User: How can a nanobody grip a site that combines greasy side chains and exposed backbone on its strands with a strongly acidic loop? The target is a YwqJ-like deaminase from Actinomycetes.

Target sequence: MAAPRMLPLTAGALLVNGTVHTHTSVRGDLAPNLHPVIRRFLDELPSGQRERFAGWCAEVVLLSDRLYEAEADGGSISPTQARSLLWGANVWVTRIREEGDPRDEEQQPPCRSCAALLDWLGVEGLA

Starting nanobody: QLQLQESGPGLVKPSETLSLTCTVSGGSITERYVAWGWIRQPPGKGLEWIGHITSGRNTHYNPSLENRVTISVDTSKNQFSLKLSSVTAADTAVYYCARVNFLLRNGLHRGQGTLVTVSS

Backbone model:
Amino acid sequence: MAAPRMLPLTAGALLVNGTVHTHTSVRGDLAPNLHPVIRRFLDELPSGQRERFAGWCAEVVLLSDRLYEAEADGGSISPTQARSLLWGANVWVTRIREEGDPRDEEQQPPCRSCAALLDWLGVEGLA
Amino acid sequence: QLQLQESGPGLVKPSETLSLTCTVSGGSITERYVAWGWIRQPPGKGLEWIGHITSGRNTHYNPSLENRVTISVDTSKNQFSLKLSSVTAADTAVYYCARVNFLLRNGLHRGQGTLVTVSS
Repeated sequence: MAAPRMLPLTAGALLVNGTVHTHTSVRGDLAPNLHPVIRRFLDELPSGQRERFAGWCAEVVLLSDRLYEAEADGGSISPTQARSLLWGANVWVTRIREEGDPRDEEQQPPCRSCAALLDWLGVEGLA
Repeated sequence: QLQLQESGPGLVKPSETLSLTCTVSGGSITERYVAWGWIRQPPGKGLEWIGHITSGRNTHYNPSLENRVTISVDTSKNQFSLKLSSVTAADTAVYYCARVNFLLRNGLHRGQGTLVTVSS
């Protein structure tokens, strides 16, 4: 597996259902345990939209965590329920670099896979 | 101990500018990897992110507020502020200032909030 160093180190925030959630992109060899709805969506993307490291992105982890939390009292979340839960949420992602790096704290646009996922779930970026 | 305190008028007339200040103590508003922002909660609704500024230089605003928002920083007073222009009754809400630490899971810290009512 390619090391997470191939992805920009980022941090993200997700505003959904009146709550703000934060998370960094994942570093290390261990891939995140993504919620099945998210994992299946990414796995089923056409090859032109499939990025190797989409599952390590801050926004993907944030979305996956929301779905797992929705299952905390039992049950499972269908794709339709995931869209209902997340529709209209806002997300933004910022780059994290060394002090003095001109790219530090720039807004990070989503990769193709993450952009497709956000669009499918109705999650919008902040300007 | 980090503390955030909102201040400003609780009543604003329609078409005027809502203006709030957040005073930060126990931390610096120039801290890296932190967003300083404003959130509001209209009556009977969830929280809405208004906007934020990072490192005192990069601003990001909720597009739904149609560029009516300005967030600014006064580093000498360790304060940041919100101006929301051309207010209507829809802008009535509890307003919170907030610090979001990007490096922490659940890195949100917010003030206790201040109710602003838009009414003639």

Model: It has to cover the nonpolar surface while replacing the water that polar groups lose. Every structure and binding outcome here is computed rather than measured. Numbering runs sequentially along each chain, with no antibody scheme, and each step starts from the current lead, initially the starting nanobody.

User: What happens with R32E and L103R?

Model: In CDR1, Arg32 forms salt bridges with target Glu99 and Asp104 and bonds to the Arg97 backbone. In CDR3, Leu103 grazes target Thr24 and Ile96. Predicted binding is weaker, and no reliable pose emerges. The acidic loop may repel glutamate, though either change could be responsible.

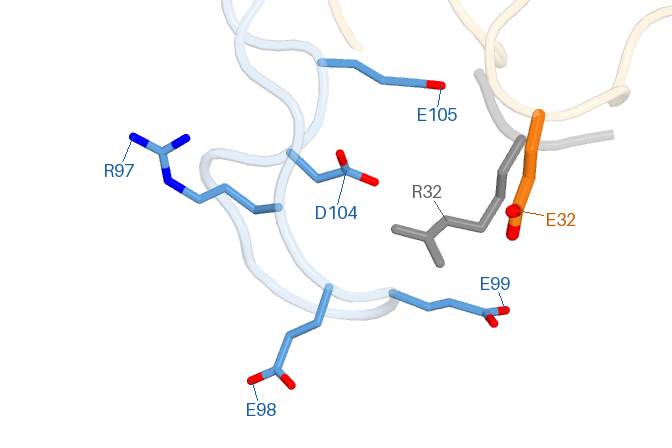
R32E near target Arg97, Glu99 and Asp104, with the old side chain gray, the new one orange and target residues blue. Dashes in these pictures mark polar contacts in a single prediction; only those that persist from model to model count as bonds in the text.

User: And L104K with R105K?

Model: In CDR3, Leu104 bonds through its backbone to target Thr22, while Arg105 rests on target His23 and pairs with Asp65. The prediction hardly moves. Lys104 keeps the backbone bond, but Lys105 only brushes Thr22, suggesting that the salt bridge is dispensable.

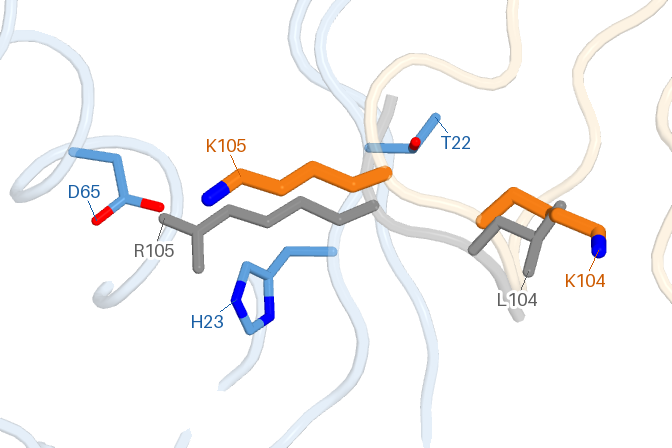
L104K and R105K with target Thr22, His23 and Asp65.

User: What about F102Y and G107N?

Model: CDR3's Phe102 lies against target Ala11, Trp92 and Thr94, and its Gly107 makes a backbone bond to target Thr22. The pair is predicted to be tolerated, without gain. Tyr102 covers the same patch, probably because it keeps the ring, while Asn107 loses the bond.

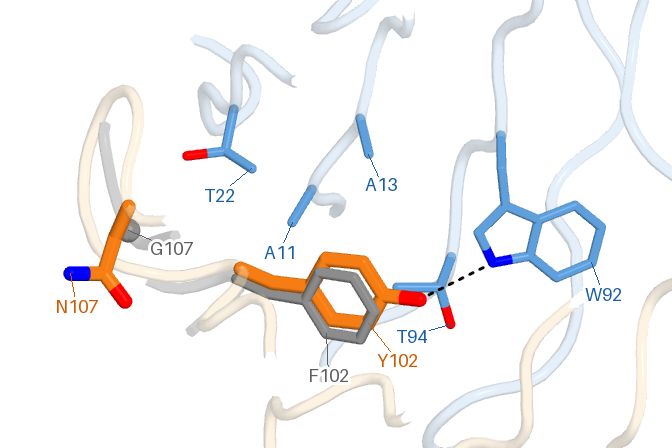
F102Y and G107N with target Ala11, Thr22, Trp92 and Thr94.

User: How do V100Q and R105E fare?

Model: CDR3's Val100 skims target Thr22, and Arg105 meets target His23 and Asp65. The variant performs about equally in silico. Gln100 settles against Thr22, and Glu105 has no lasting partner, so positive charge seems unnecessary there.

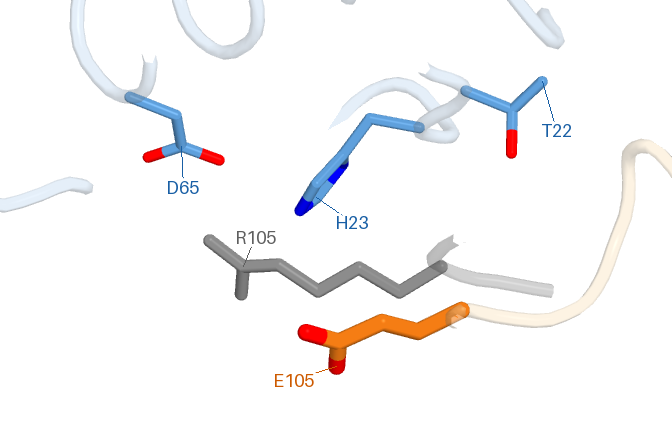
R105E with target Thr22, His23 and Asp65.

User: What do H52V and L108R do?

Model: CDR2's His52 packs against and hydrogen-bonds to target Trp92, while CDR3's Leu108 hardly reaches target Val20. Predicted binding stays similar. Val52 loses its hold, and Arg108 bonds to the Val20 backbone, so a gain may offset a loss.

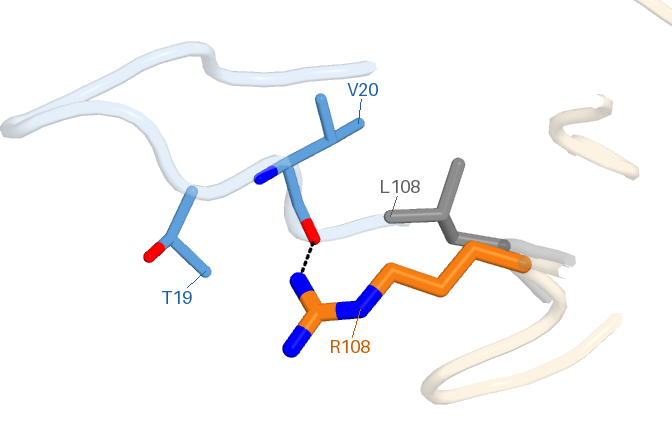
L108R with target Thr19 and Val20.

User: And Y33A with G107W?

Model: CDR1's Tyr33 lies on target Ile96, bonds to the Arg97 backbone and uses its own backbone to bond to target Glu105. Gly107 bonds to target Thr22. This step is disfavored by the calculation, which cannot place the nanobody with confidence. Removing the ring may leave a gap, or tryptophan may not fit where glycine sits.

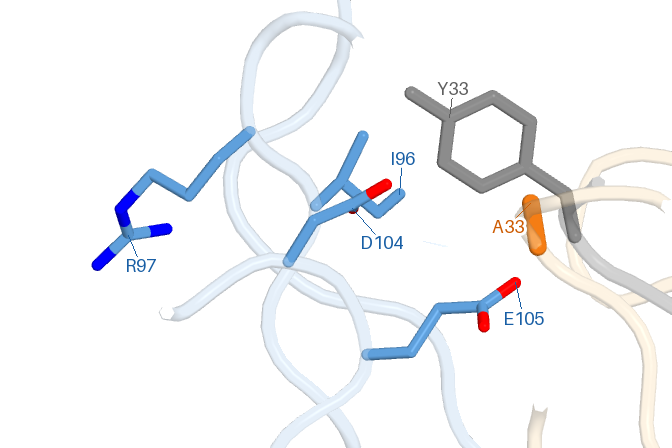
Y33A with target Ile96, Arg97, Asp104 and Glu105.

User: What comes of S55H, L104E and R105K?

Model: CDR2's Ser55 hydrogen-bonds to target Glu105, while Leu104 and Arg105 contact target Thr22, His23 and Asp65 between them. The calculation shows no clear preference. His55 loses the bond, Glu104 keeps its backbone link, and Lys105 pairs with Asp65. Binder position 104 probably accepts either charge because it binds through its backbone.

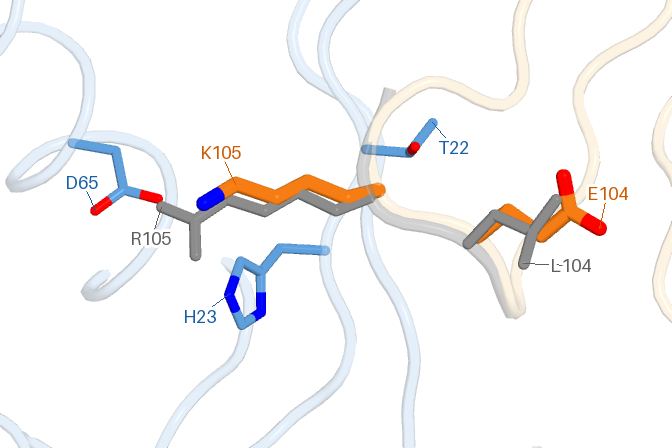
L104E and R105K with target Thr22, His23 and Asp65.

User: What about L103I alone?

Model: Leu103 sits at the fringe of target Thr24 and Ile96. Binding is expected to be much the same. Ile103 rests more firmly on Ile96, but neighbouring Phe102 leaves target Ala11, perhaps an even trade. The starting design remains the current lead.

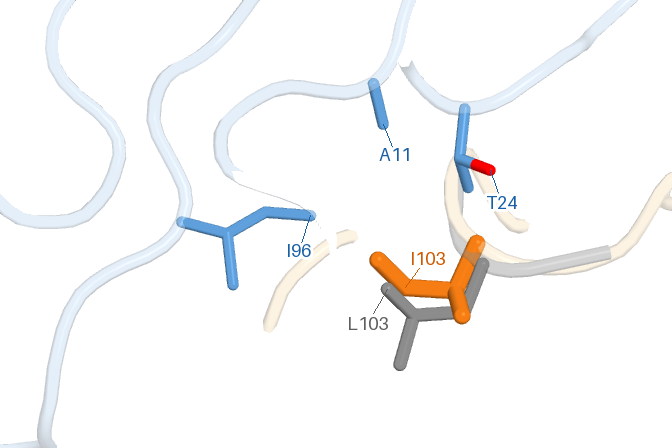
L103I with target Ala11, Thr24 and Ile96.

User: What follows from R32S, N58T and R105K?

Model: Arg32 pairs with target Glu99 and Asp104, CDR2's Asn58 brushes target Glu105, and Arg105 meets target His23 and Asp65. This variant is expected to be a weaker binder, and its placement is uncertain. Since R105K is tolerated in other steps and Asn58 contributes little contact, losing the Arg32 salt bridges is the likeliest cause, though that change is not isolated.

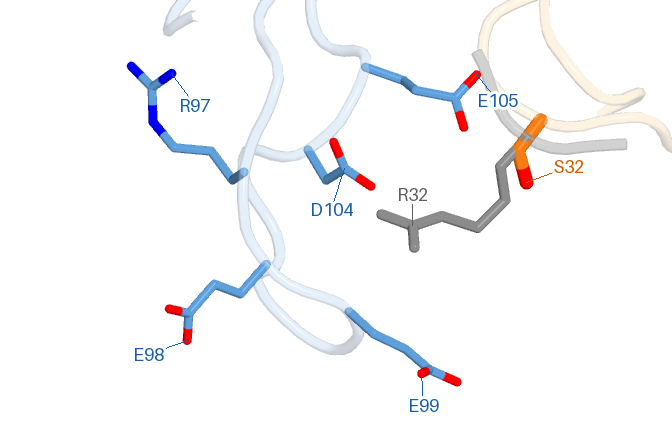
R32S with target Arg97, Glu99 and Asp104.

User: How do S55G, F102L and R105K fare?

Model: Ser55 bonds to target Glu105, Phe102 covers target Ala11, Trp92 and Thr94, and Arg105 meets target His23 and Asp65. The variant outperforms the current lead in silico and replaces it. Gly55 bonds to Glu105 through its backbone, and binder Asn58 gains a bond to that glutamate's backbone. Leu102 retains Trp92, while Lys105 makes only glancing contacts. Glycine may let CDR2 settle against the acidic loop, but its contribution is not isolated.

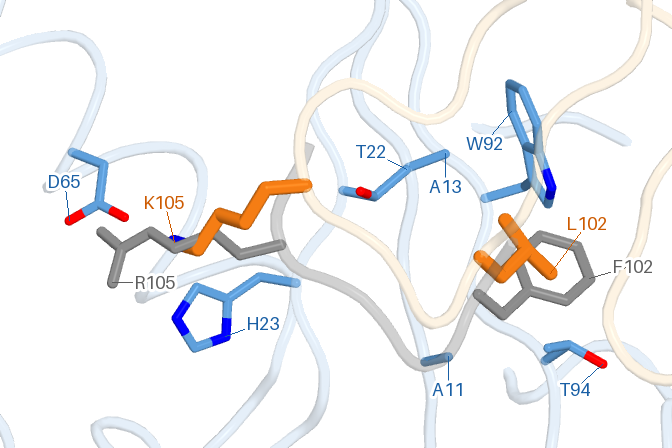
F102L and R105K with target Ala11, His23, Asp65, Trp92 and Thr94.

User: And T54L?

Model: CDR2's Thr54 only just reaches target Glu105. Predicted binding is stronger, and the change joins the current lead. Leu54 lies against target Thr94 and Glu105, and binder Arg57 gains a salt bridge to that glutamate. The longer nonpolar side chain probably fills space between strand and loop that threonine leaves open.

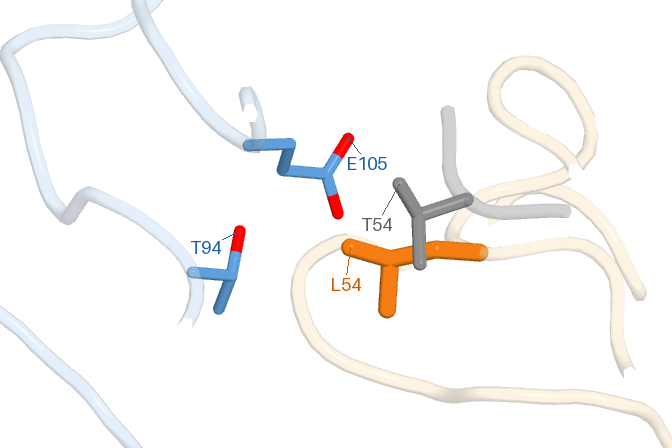
T54L with target Thr94 and Glu105.

User: What does L104V do?

Model: Leu104 holds target Thr22 by a backbone bond. The change is predicted to be neutral and is not kept. Val104 makes the same bond, again suggesting that this side chain matters little.

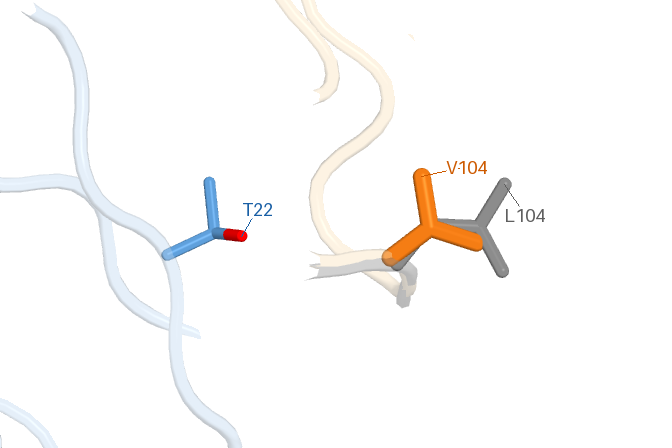
L104V with target Thr22.

User: What about R32K with V100A?

Model: In the current lead, Arg32 pairs with target Asp104, rests on Glu99 and bonds to the Arg97 backbone. Val100 now sits against target Val20. The variant underperforms in silico. Lys32 forms salt bridges with Glu99 and Asp104, but neither it nor binder Tyr33 bonds to Arg97, and Ala100 scarcely reaches Val20. Charge alone may not replace arginine's hydrogen bonding, or the lost valine packing may be responsible.

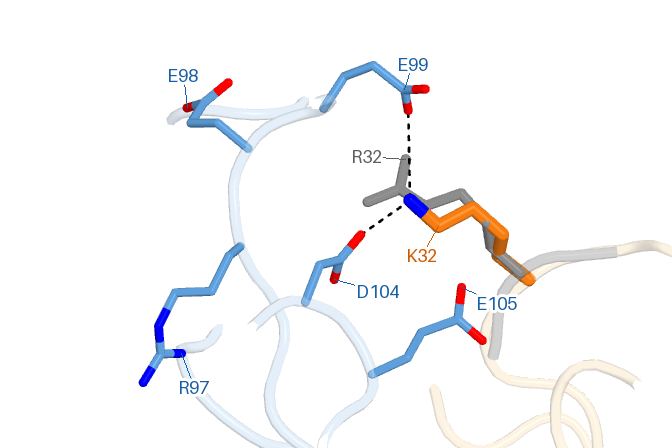
R32K with target Arg97, Glu99, Asp104 and Glu105.

User: And H60A with L103I?

Model: CDR2's His60 leans on target Gln107, while Leu103 skims target Ala11, Thr24 and Ile96. The pair is predicted to be advantageous, and both changes enter the current lead. Ala60 nestles against target Leu126, Ile103 stays peripheral, and binder Leu102 gains target Ala13. L103I alone is neutral in the starting design, so a better fit of alanine beside Leu126 is the likelier explanation, although the background now differs.

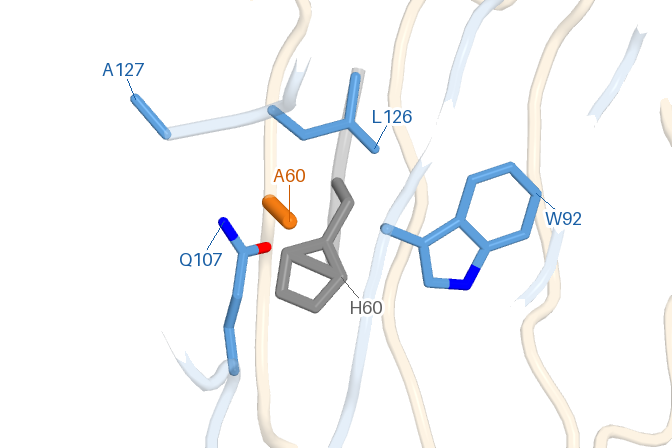
H60A with target Trp92, Gln107, Leu126 and Ala127.

User: How does E31D fare?

Model: CDR1's Glu31 grazes target Glu105. Predicted binding is essentially unchanged, and the current lead stays. Asp31 is just as marginal, and although binder Asn58 loses its bond to the Glu105 backbone, exchanging acids at this edge seems to matter little.

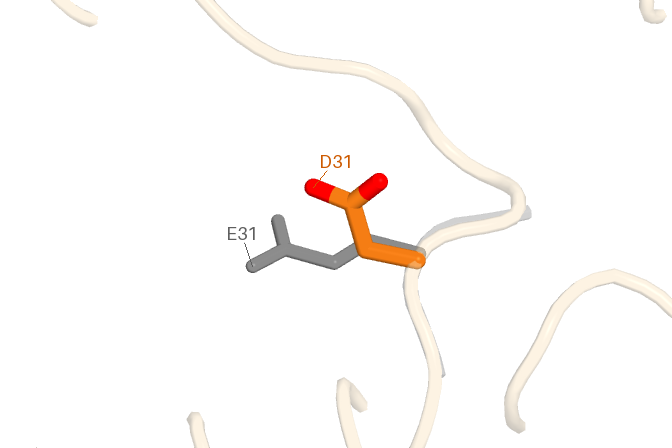
E31D, with no target residue close enough to be drawn.

User: What happens with A35F, L54N and Y61L?

Model: CDR1's Ala35 brushes target Trp92, Leu54 covers target Thr94 and Glu105, and CDR2's Tyr61 bonds backbone to backbone with target Ala127. The step is predicted to be severely damaging. Phe35 presses on Trp92, Asn54 trades packing for a bond to the Glu105 backbone, and Leu61 keeps its backbone link. Framework Trp49 loses target Asn90, and Tyr33 loses its bond to Glu105. The added ring may crowd the interface while asparagine gives up useful nonpolar contact, but the effects cannot be separated.

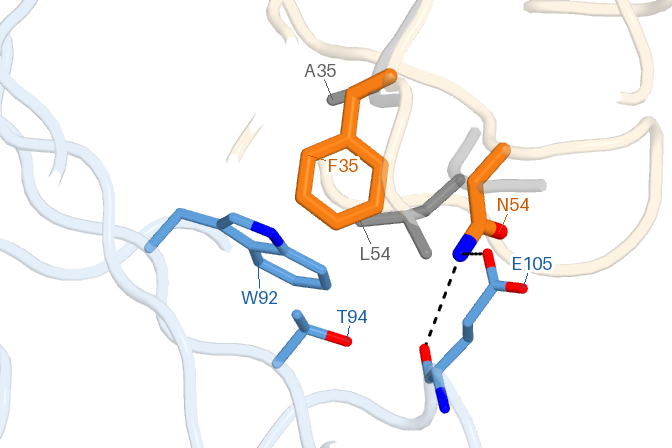
A35F and L54N with target Trp92, Thr94 and Glu105.

User: Which design comes out best overall?

Model: The one carrying T54L, S55G, H60A, F102L, L103I and R105K. It is expected to be a far stronger binder than the start, and its interface is modelled with confidence.

Final nanobody: QLQLQESGPGLVKPSETLSLTCTVSGGSITERYVAWGWIRQPPGKGLEWIGHILGGRNTAYNPSLENRVTISVDTSKNQFSLKLSSVTAADTAVYYCARVNLILKNGLHRGQGTLVTVSS

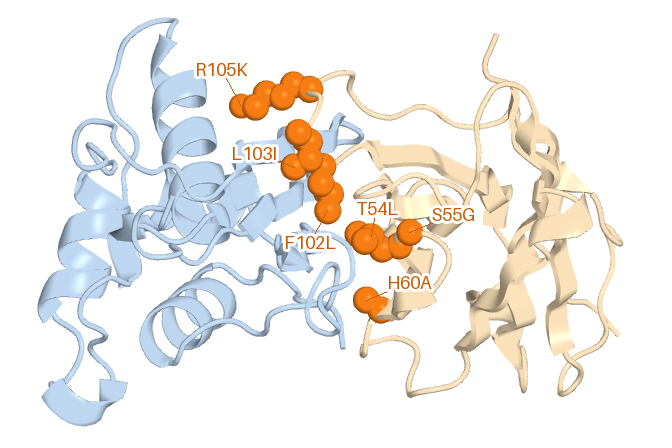
The whole final complex, with the target pale blue, the binder pale orange and the side chains that differ from the start as orange spheres.

User: What does this target want from a binder?

Model: At the target's acidic loop, the predictions favor arginine at binder position 32 and tyrosine at 33, both bonding to the target's Arg97 backbone, with Arg57 and Asn58 engaging target Glu105. They favor nonpolar leucine at 54, the only gain traced to a single change, and probably small residues at 55 and 60. Binder Trp49, Val100 and Leu102 supply nonpolar cover around target Trp92, and position 102 needs no aromatic ring. Binder positions 104 and 105 accept either charge.

The calculation disfavors variants that replace Arg32, that remove the Tyr33 ring while adding tryptophan at 107, or that combine bulk at 35 with a polar residue at 54. Each of those warnings comes from changes made together, so the individual causes remain inferences.